# Designing a minibinder against a helical face of an eL8/eL30 family protein

A methionine, flanked in sequence by histidines, marks one end of this binding site. From there a helix runs through a largely nonpolar stretch to an acidic tip. The target is a ribosomal protein eL8/eL30/eS12/Gadd45 domain-containing protein from Nyssorhynchus, possibly just one domain of it, and the binder is a helical minibinder of 91 residues. Every structure and every effect on binding described here is computed, and none is measured.

Target sequence: MVVNNELIMDLKFHTVGIGSSARKALLQALQEQRLVVGLANAVRSLSKEPDQFTFCFMAPTEEDSHMHEVLLEAFCLEHDIYIVRVDSAYKLSRLVQSSVIASCALVRNKSSKKFAGKASNSFRRSESILVEHCELFLEDPHKPIVKLPEK

Starting binder: KKKKKKERIKGYLDKFFEDLEKFRKKFKEVQKKEGDKFTEEEEKKIDKLFDDFIKLYQKFKKDDDPEERDEVITILFEFVDEISDFFKSKQ

Predicted structure:
């Protein structure tokens, strides 16, 4: 298969950086206690403080969670929360150190202002890449799935 | 941009209620075929939950306020949790 060079470069820029950036963003948020893990917790947090979140990572789920996913997507769209679809709930759960399989994780905005500004620029690089990814596919009904690293 | 976002959200909610209606039809088919699976009180409770869902959606269709959309979505999460918990308790 011959793929044109421009498309290959675009895919390499997005795919190579996207999975690693998702991992870094999740780990940074976890360390900074900015994650809400799990569907029930996410719904509860969104109901109370919907404007506090930047990303919602969503992994595939099999069963009766489909209706919840549709509602969660609508909620995220309403509040301009970027949806990052990932390939595996198992990988997501491992990254966020959840003892139960979690199909989603919300990422809070960094706390207000410059209080945590010591290394804020380096912490935002991975999130900036995710924002660019999400903006590229914002209108796409079939959002691309980000492949999370195994480790 | 706001007009496009409002239509997309409406699309998600319309999809949700289509799925809910399909689920209700399947539930009524199970009631007819396996009449002993659910008690009469359980059937009435589930029917009331579906009726409440439909009333909420009809109200939402008439009133297109963003803050009311958030409340509707939150209430729908809770109702789906109740239905899901009910079906899990029967397996």
């Amino acid at each position: 298969m011959v793929v044109n060079n421009e498309l290959i470069m675009d895919l390499k820029f997005h795919t190579v950086g996207i999975g690693s950036s998702a991992r870094k963003a999740l780990l940074q948020a976890l360390q900074e206690q900015r994650l809400v893990v799990g569907l029930a917790n996410a719904v509860r947090s969104l109901s109370k403080e919907p404007d506090q979140f930047t990303f919602c990572f969503m992994a595939p789920t099999e069963e009766d969670s489909h209706m919840h996913e549709v509602l969660l997507e609508a909620f995220c769209l309403e509040h301009d929360i970027y949806i990052v679809r990932v390939d595996s709930a198992y990988k997501l759960s491992r990254l966020v150190q959840s003892s139960v399989i979690a199909s989603c994780a919300l990422v809070r905005n960094k706390s207000s202002k410059k209080f945590a500004g010591k290394a804020s620029n380096s912490f935002r690089r991975s999130e900036s890449i995710l924002v660019e990814h999400c903006e590229l596919f914002l209108e796409d009904p079939h959002k691309p799935i980000v492949k999370l690293p195994e480790k | 941009k706001k007009k496009k976002k409002k239509e997309r959200i409406k699309g998600y909610l319309d999809k949700f209620f289509e799925d809910l209606e399909k689920f209700r039809k399947k539930f009524k088919e199970v009631q007819k075929k396996e009449g002993d699976k659910f008690t009469e009180e359980e059937e009435k409770k589930i029917d009331k939950l579906f009726d409440d869902f439909i009333k909420l959606y009809q109200k939402f269709k008439k009133d297109d306020d963003p803050e009311e959309r958030d409340e509707v979505i939150t209430i729908l999460f809770e109702f789906v949790d109740e239905i899901s918990d009910f079906f899990k308790s029967k397996q």

The binder meets the target with its first and third helices. From helix 1, K5, R8 and I9 gather around the target's L77, Y12 lies over the middle of the target helix, and F16 and L20 reach that methionine, M67. From helix 3, I73, L76 and F77 converge on the target's L71, while R69 pairs with the target's E78 and D81 hydrogen bonds to its H68.

All changes are in the binder. Each mutant is built on the baseline, the best design so far, and compared with it.

## 1. Y12L and T74F

With Y12L in helix 1 and T74F in helix 3, the mutant outperforms the starting design in silico. The tyrosine lies across the target's V70, E73, A74 and L77, and leucine covers the same patch except for L77. At position 74, threonine's hydrogen bond to the target's S47 gives way to a phenyl ring resting on V43 and S47.

Covering that valine may be worth more than the polar contact, although either change could account for the gain. Both enter the baseline.

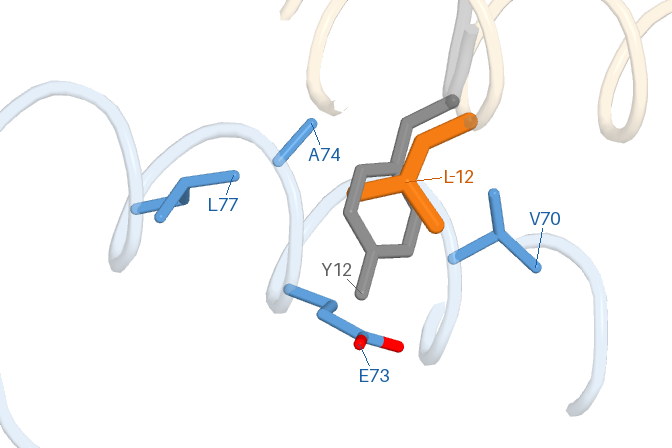
Y12L beside the target's V70, E73, A74 and L77, with the old side chain in gray, the new one in orange and target residues in blue. These views use one predicted model apiece and draw its polar contacts as dashes; the discussion ignores those that don't recur across predictions.

## 2. K6L and I9A

Predicted binding is stronger with K6L and I9A, both in helix 1. K6 has no lasting contact with the target, and leucine only grazes E78. I9 leans on the target's L77 and E78, whereas the smaller alanine sits against A74. The binder's L13 now reaches A74 too, while its K5 loses a hydrogen bond to the backbone of E78.

Trimming position 9 may let the helices settle together, but its effect cannot be separated from that of the leucine. The pair is carried forward.

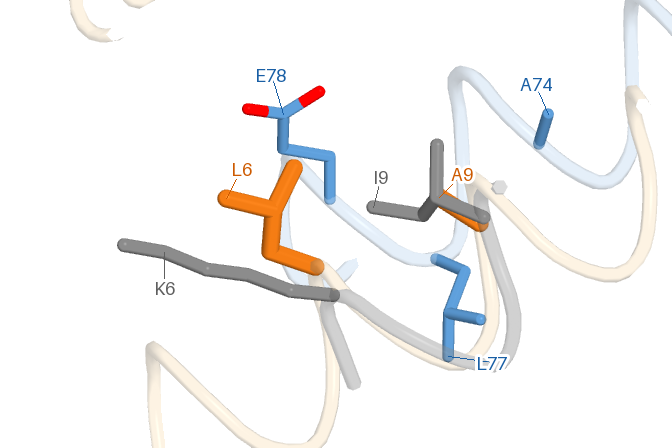
I9A and K6L, shown with the target's A74, L77 and E78.

## 3. R8Q and A9M

The mutant carrying R8Q and A9M is a much poorer predicted binder. R8 rests on the target's L77 and donates a hydrogen bond to the backbone of L138, in a neighboring loop. Glutamine loses that bond and only brushes L77, L138 and E139. Methionine spreads over the target's A74, L77 and E78, and the binder's K5 regains its backbone bond to E78, but L13 leaves A74.

The shorter reach at position 8 could be the cost, as could the bulk at position 9. The baseline keeps R8 and A9.

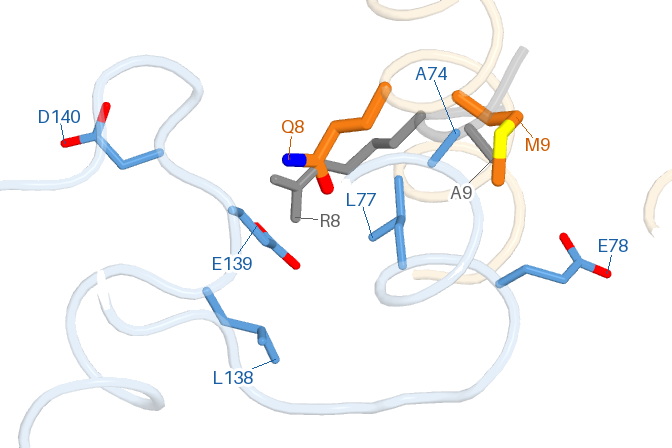
R8Q and A9M, with the target's A74, L77, E78, L138, E139 and D140.

## 4. A9P and V80A

Combining A9P with V80A puts the mutant far behind in the prediction. In the baseline, A9 touches the target's A74, and V80, in helix 3, lies against M67 and H68. No reliable placement emerges for the mutant, so its contacts cannot be read.

Proline lacks the backbone NH that a helix needs and may distort helix 1, while alanine offers less nonpolar surface than valine. Neither is kept.

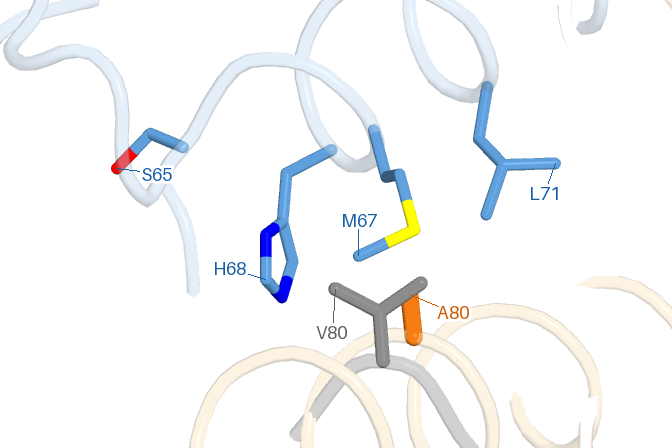
V80A near the target's S65, M67, H68 and L71.

## 5. K4R, D19Y and P66L

Together, K4R, D19Y and P66L give a design that is predicted to bind more tightly. In helix 1, D19 hydrogen bonds to the target's H66, and tyrosine replaces that bond with a ring lying over H66, M67 and V70. In helix 3, proline scarcely reaches the target's E78, while leucine fits against E78 and H79. K4 forms a salt bridge with the target's E139, which arginine does not maintain. Elsewhere, the binder's A9 shifts from the target's A74 to E78, and I73 takes over from L13 at A74.

Broader packing at both ends of the target helix plausibly outweighs the lost polar contacts. All three changes join the baseline, with no way to divide the credit.

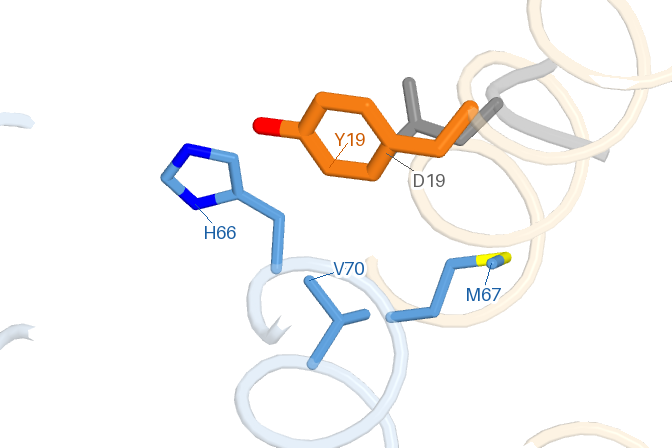
D19Y with the target's H66, M67 and V70.

## 6. K5G and Y19L

K5G with Y19L underperforms the baseline in silico by a wide margin. K5 lays its aliphatic stem on the target's L77 and forms a salt bridge with D80, but glycine retains only a faint touch on L77. Leucine at position 19 keeps the target's H66 and gives up M67 and V70. The binder's A9 picks up A74 again.

Both ends of the site lose contact, and glycine may also loosen the helix, so either change could be responsible. The baseline stands.

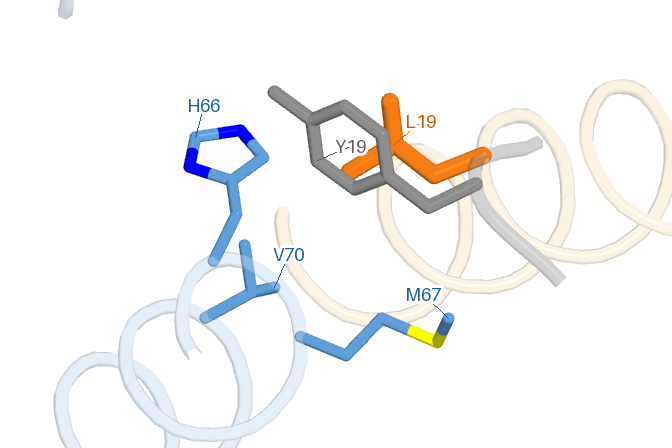
Y19L alongside the target's H66, M67 and V70.

## 7. R8H and F74H

Predicted binding is far weaker when R8H is paired with F74H. In the baseline, R8 lies on the target's L77, close to the similarly charged K143, and F74 sits among V43, L46, S47 and F75. The mutant's position on the target is too uncertain to interpret.

Histidine is more polar than phenylalanine and probably suits that mostly hydrophobic patch less well. It also lacks arginine's reach. Both changes are dropped.

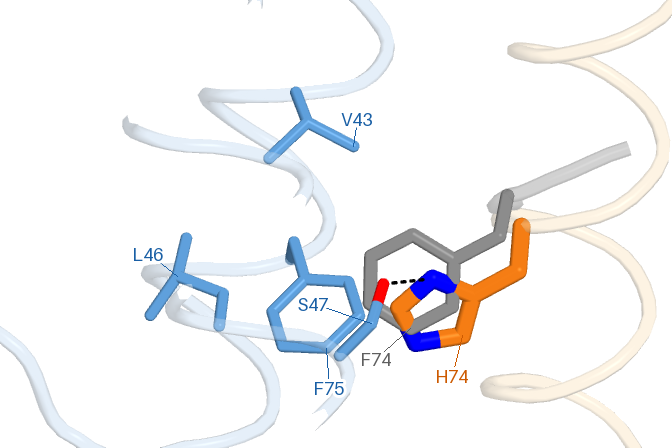
F74H among the target's V43, L46, S47 and F75.

## 8. K5Y, R8K and D81N

This mutant, with K5Y, R8K and D81N, comes out well behind in the prediction. Tyrosine touches the target's D80 and L138, but loses lysine's salt bridge and its hold on L77. K8 stays on L77 and adds packing and a backbone hydrogen bond at L138. N81 preserves the aspartate's hydrogen bond to the target's H68.

The binder's L6 and A9 gain contact with E78 and A74, respectively, while its L20 leaves M67 and its I73 leaves A74. The missing salt bridge is a reasonable suspect, though not an isolated one. None of the changes is retained.

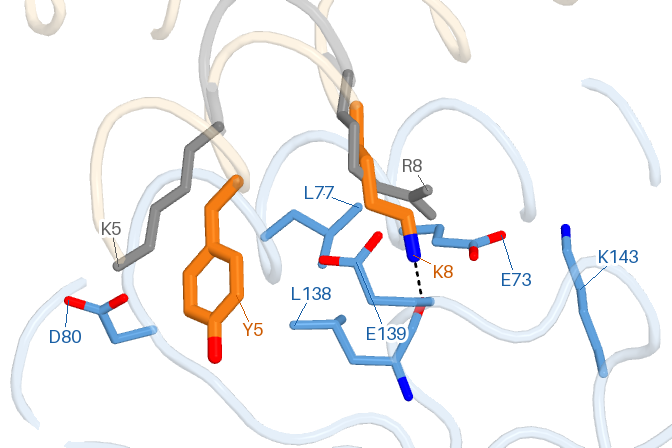
R8K and K5Y, with the target's E73, L77, D80, L138, E139 and K143.

## 9. R8E and R69Q

With R8E and R69Q, the design is predicted to bind much more weakly. The baseline has R8 on the target's L77 and R69, in helix 3, in a salt bridge with E78. The mutant yields no dependable arrangement on the target.

Glutamate at position 8 might seem a good partner for the target's K143, but E73 and E139 are also nearby. Removing positive charge opposite so many acids probably hurts, and glutamine cannot form the salt bridge. Both arginines stay.

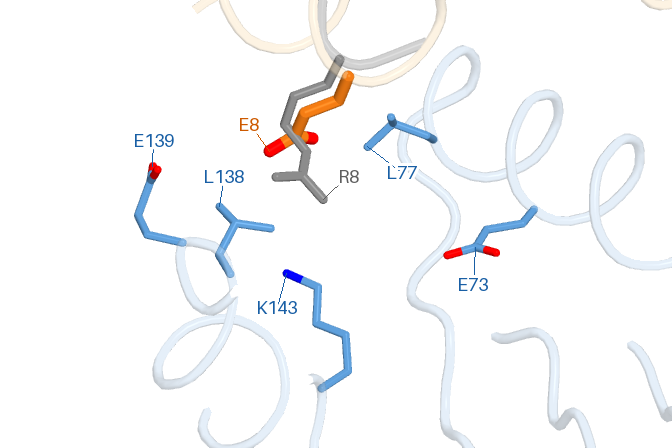
R8E with the target's E73, L77, L138, E139 and K143.

## 10. L13V, Y19W and V80A

L13V, Y19W and V80A make a far poorer predicted binder. L13 only skims the target's L71 and A74, and valine skims A74 alone. Tryptophan, despite its size, contacts just M67 where tyrosine also covers H66 and V70. A80 still meets the target's M67 and H68, as valine does.

The binder's I83 gains M67 and its A9 gains A74, but L20 and I73 lose those same partners. Ring shape may matter more than size at position 19, though the two smaller side chains could also contribute. The baseline is unchanged.

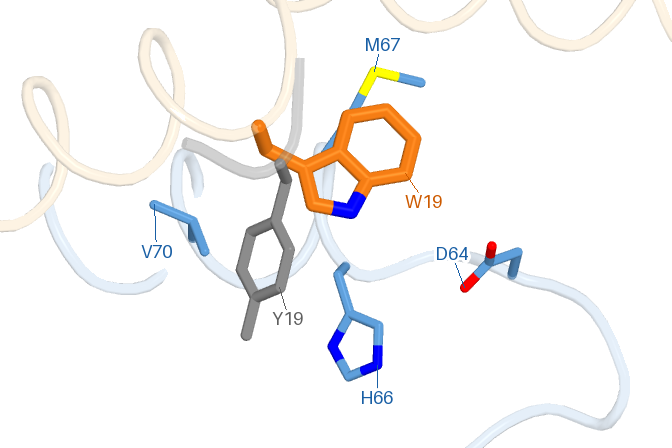
Y19W beside the target's D64, H66, M67 and V70.

## 11. K5T and D81E

The mutant with K5T and D81E falls far behind the baseline in the prediction. Threonine still touches the target's L77, but it is short and uncharged, and the salt bridge to D80 disappears. Glutamate keeps the hydrogen bond that D81 makes to the target's H68.

As with glycine and tyrosine at position 5, the decline accompanies loss of that ion pair. This suggests that the charge matters, although a cost from the longer acid at position 81 remains possible. Neither change goes forward.

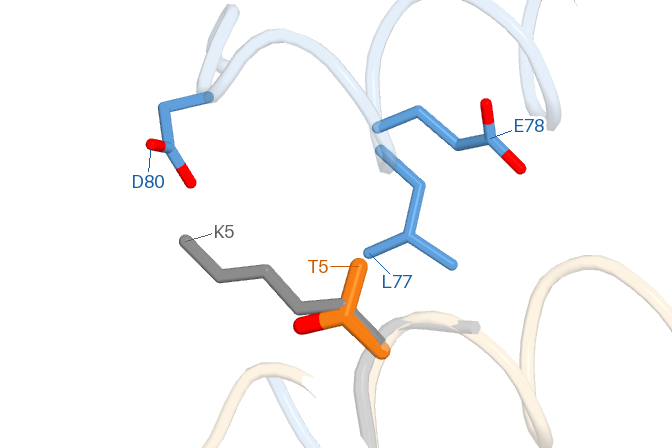
K5T near the target's L77, E78 and D80.

## 12. F16N

On its own, F16N makes predicted binding much weaker. The phenyl ring in helix 1 lies against the target's M67 and L71. Asparagine touches M67 and V70 and hydrogen bonds to the backbone of M67, but no longer reaches L71. The binder's F23 gains M67, and A9 and L13 replace I73 at the target's A74.

Here the loss belongs to a single change. A small polar amide apparently cannot replace a large nonpolar ring on this surface, even with a new hydrogen bond. F16 remains.

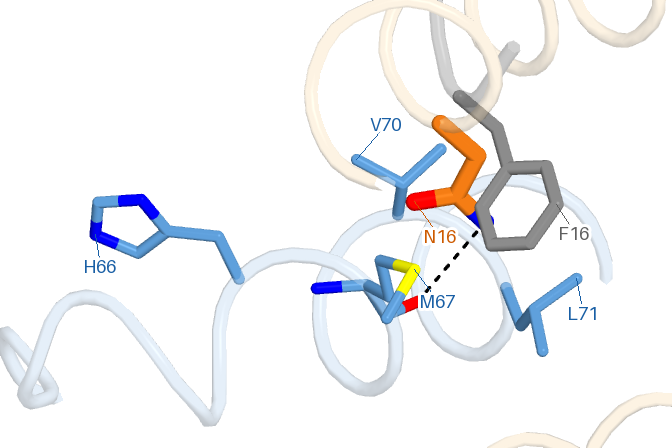
F16N with the target's H66, M67, V70 and L71.

## 13. L20G, F60Y and L66F

The combination of L20G, F60Y and L66F underperforms heavily in silico. In the baseline, L20 contacts the target's M67, F60 in helix 2 just grazes E78, and L66 lies on E78 and H79. The mutant cannot be placed with confidence, which leaves the cause open.

Glycine removes a nonpolar side chain and may destabilize helix 1, while the added hydroxyl and the larger ring could crowd the region near E78. The baseline takes none of them.

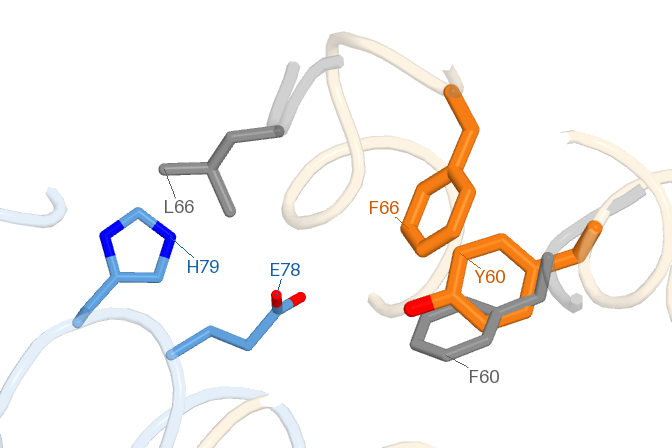
L66F and F60Y, laid onto the baseline's pose, with the target's E78 and H79.

## 14. R69H and S89A

R69H together with S89A gives a much poorer predicted binder. R69 forms the salt bridge to the target's E78, while S89, near the end of helix 3, has no persistent target contact. Again there is no trustworthy model of the complex.

Histidine is shorter than arginine and mostly neutral, so position 69 is the likelier cause, in line with the mutant carrying R69Q. Both changes are discarded.

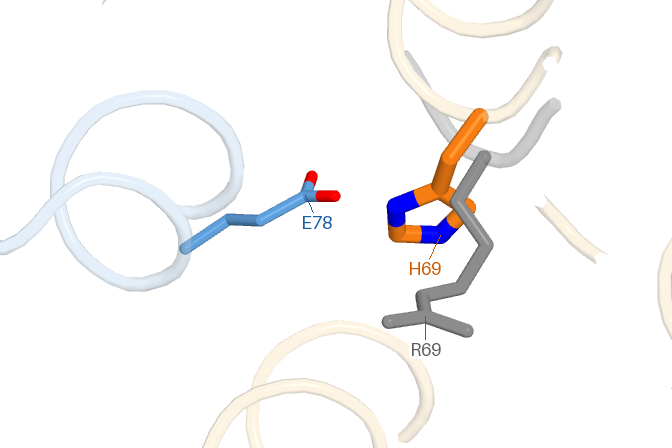
R69H next to the target's E78.

## 15. D63S

With D63S, the mutant comes out ahead in the prediction. The position lies in the loop before helix 3, and neither aspartate nor serine makes steady contact with the target, so the contacts do not explain the gain. Removing a negative charge might ease the approach to the target's acidic residues, or serine might suit the loop better. The change is kept.

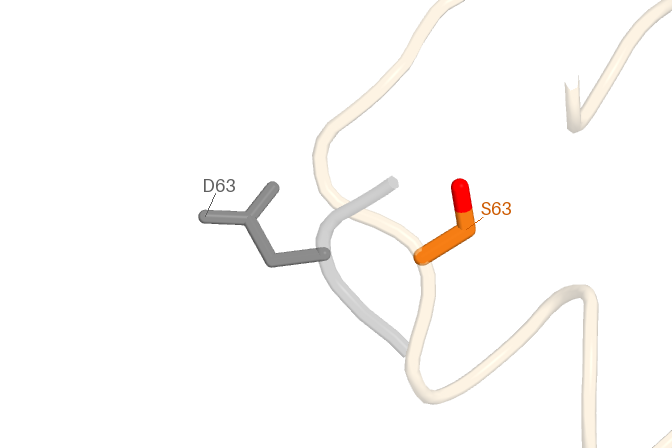
D63S in the binder's loop, with no target residue close enough to be drawn.

## What this target wants from a binder

The best design is the last mutant, which carries K4R, K6L, I9A, Y12L, D19Y, D63S, P66L and T74F. It far outperforms the starting design in silico, and its interface is modelled with confidence.

Final binder: KKKRKLERAKGLLDKFFEYLEKFRKKFKEVQKKEGDKFTEEEEKKIDKLFDDFIKLYQKFKKSDDLEERDEVIFILFEFVDEISDFFKSKQ

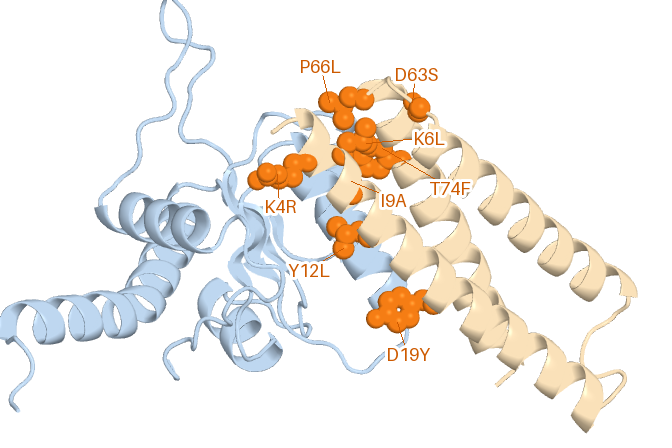
The final complex, with the target in pale blue, the binder in pale orange and side chains that differ from the start as orange spheres.

The predictions favor broad nonpolar cover along the target helix. The clearest case is the binder's F16, on the target's M67 and L71. Around it, the favored design has tyrosine at position 19 spanning H66, M67 and V70, and L20 and V80 against M67. Leucine at position 12 and a small residue at position 9 complete the face of helix 1. In helix 3, phenylalanine at position 74 fills the patch formed by the target's V43, L46, S47 and F75, and leucine at position 66 meets E78 and H79. The binder's I73, L76 and F77 also carry the interface, though they are never varied.

At the acidic end, the predictions favor long, positively charged side chains: the binder's K5 for the target's D80, R69 for E78, and R8 lying over L77 toward the backbone of L138. At the other end, the binder's D81 hydrogen bonds to the target's H68. Away from the interface, serine is preferred to aspartate at position 63.

The predictions argue against a small polar residue at position 16. More tentatively, since these changes come in combinations, they disfavor replacing K5, R8 or R69, putting histidine at position 74, exchanging Y19 for leucine or tryptophan, shrinking V80, and introducing glycine or proline into helix 1.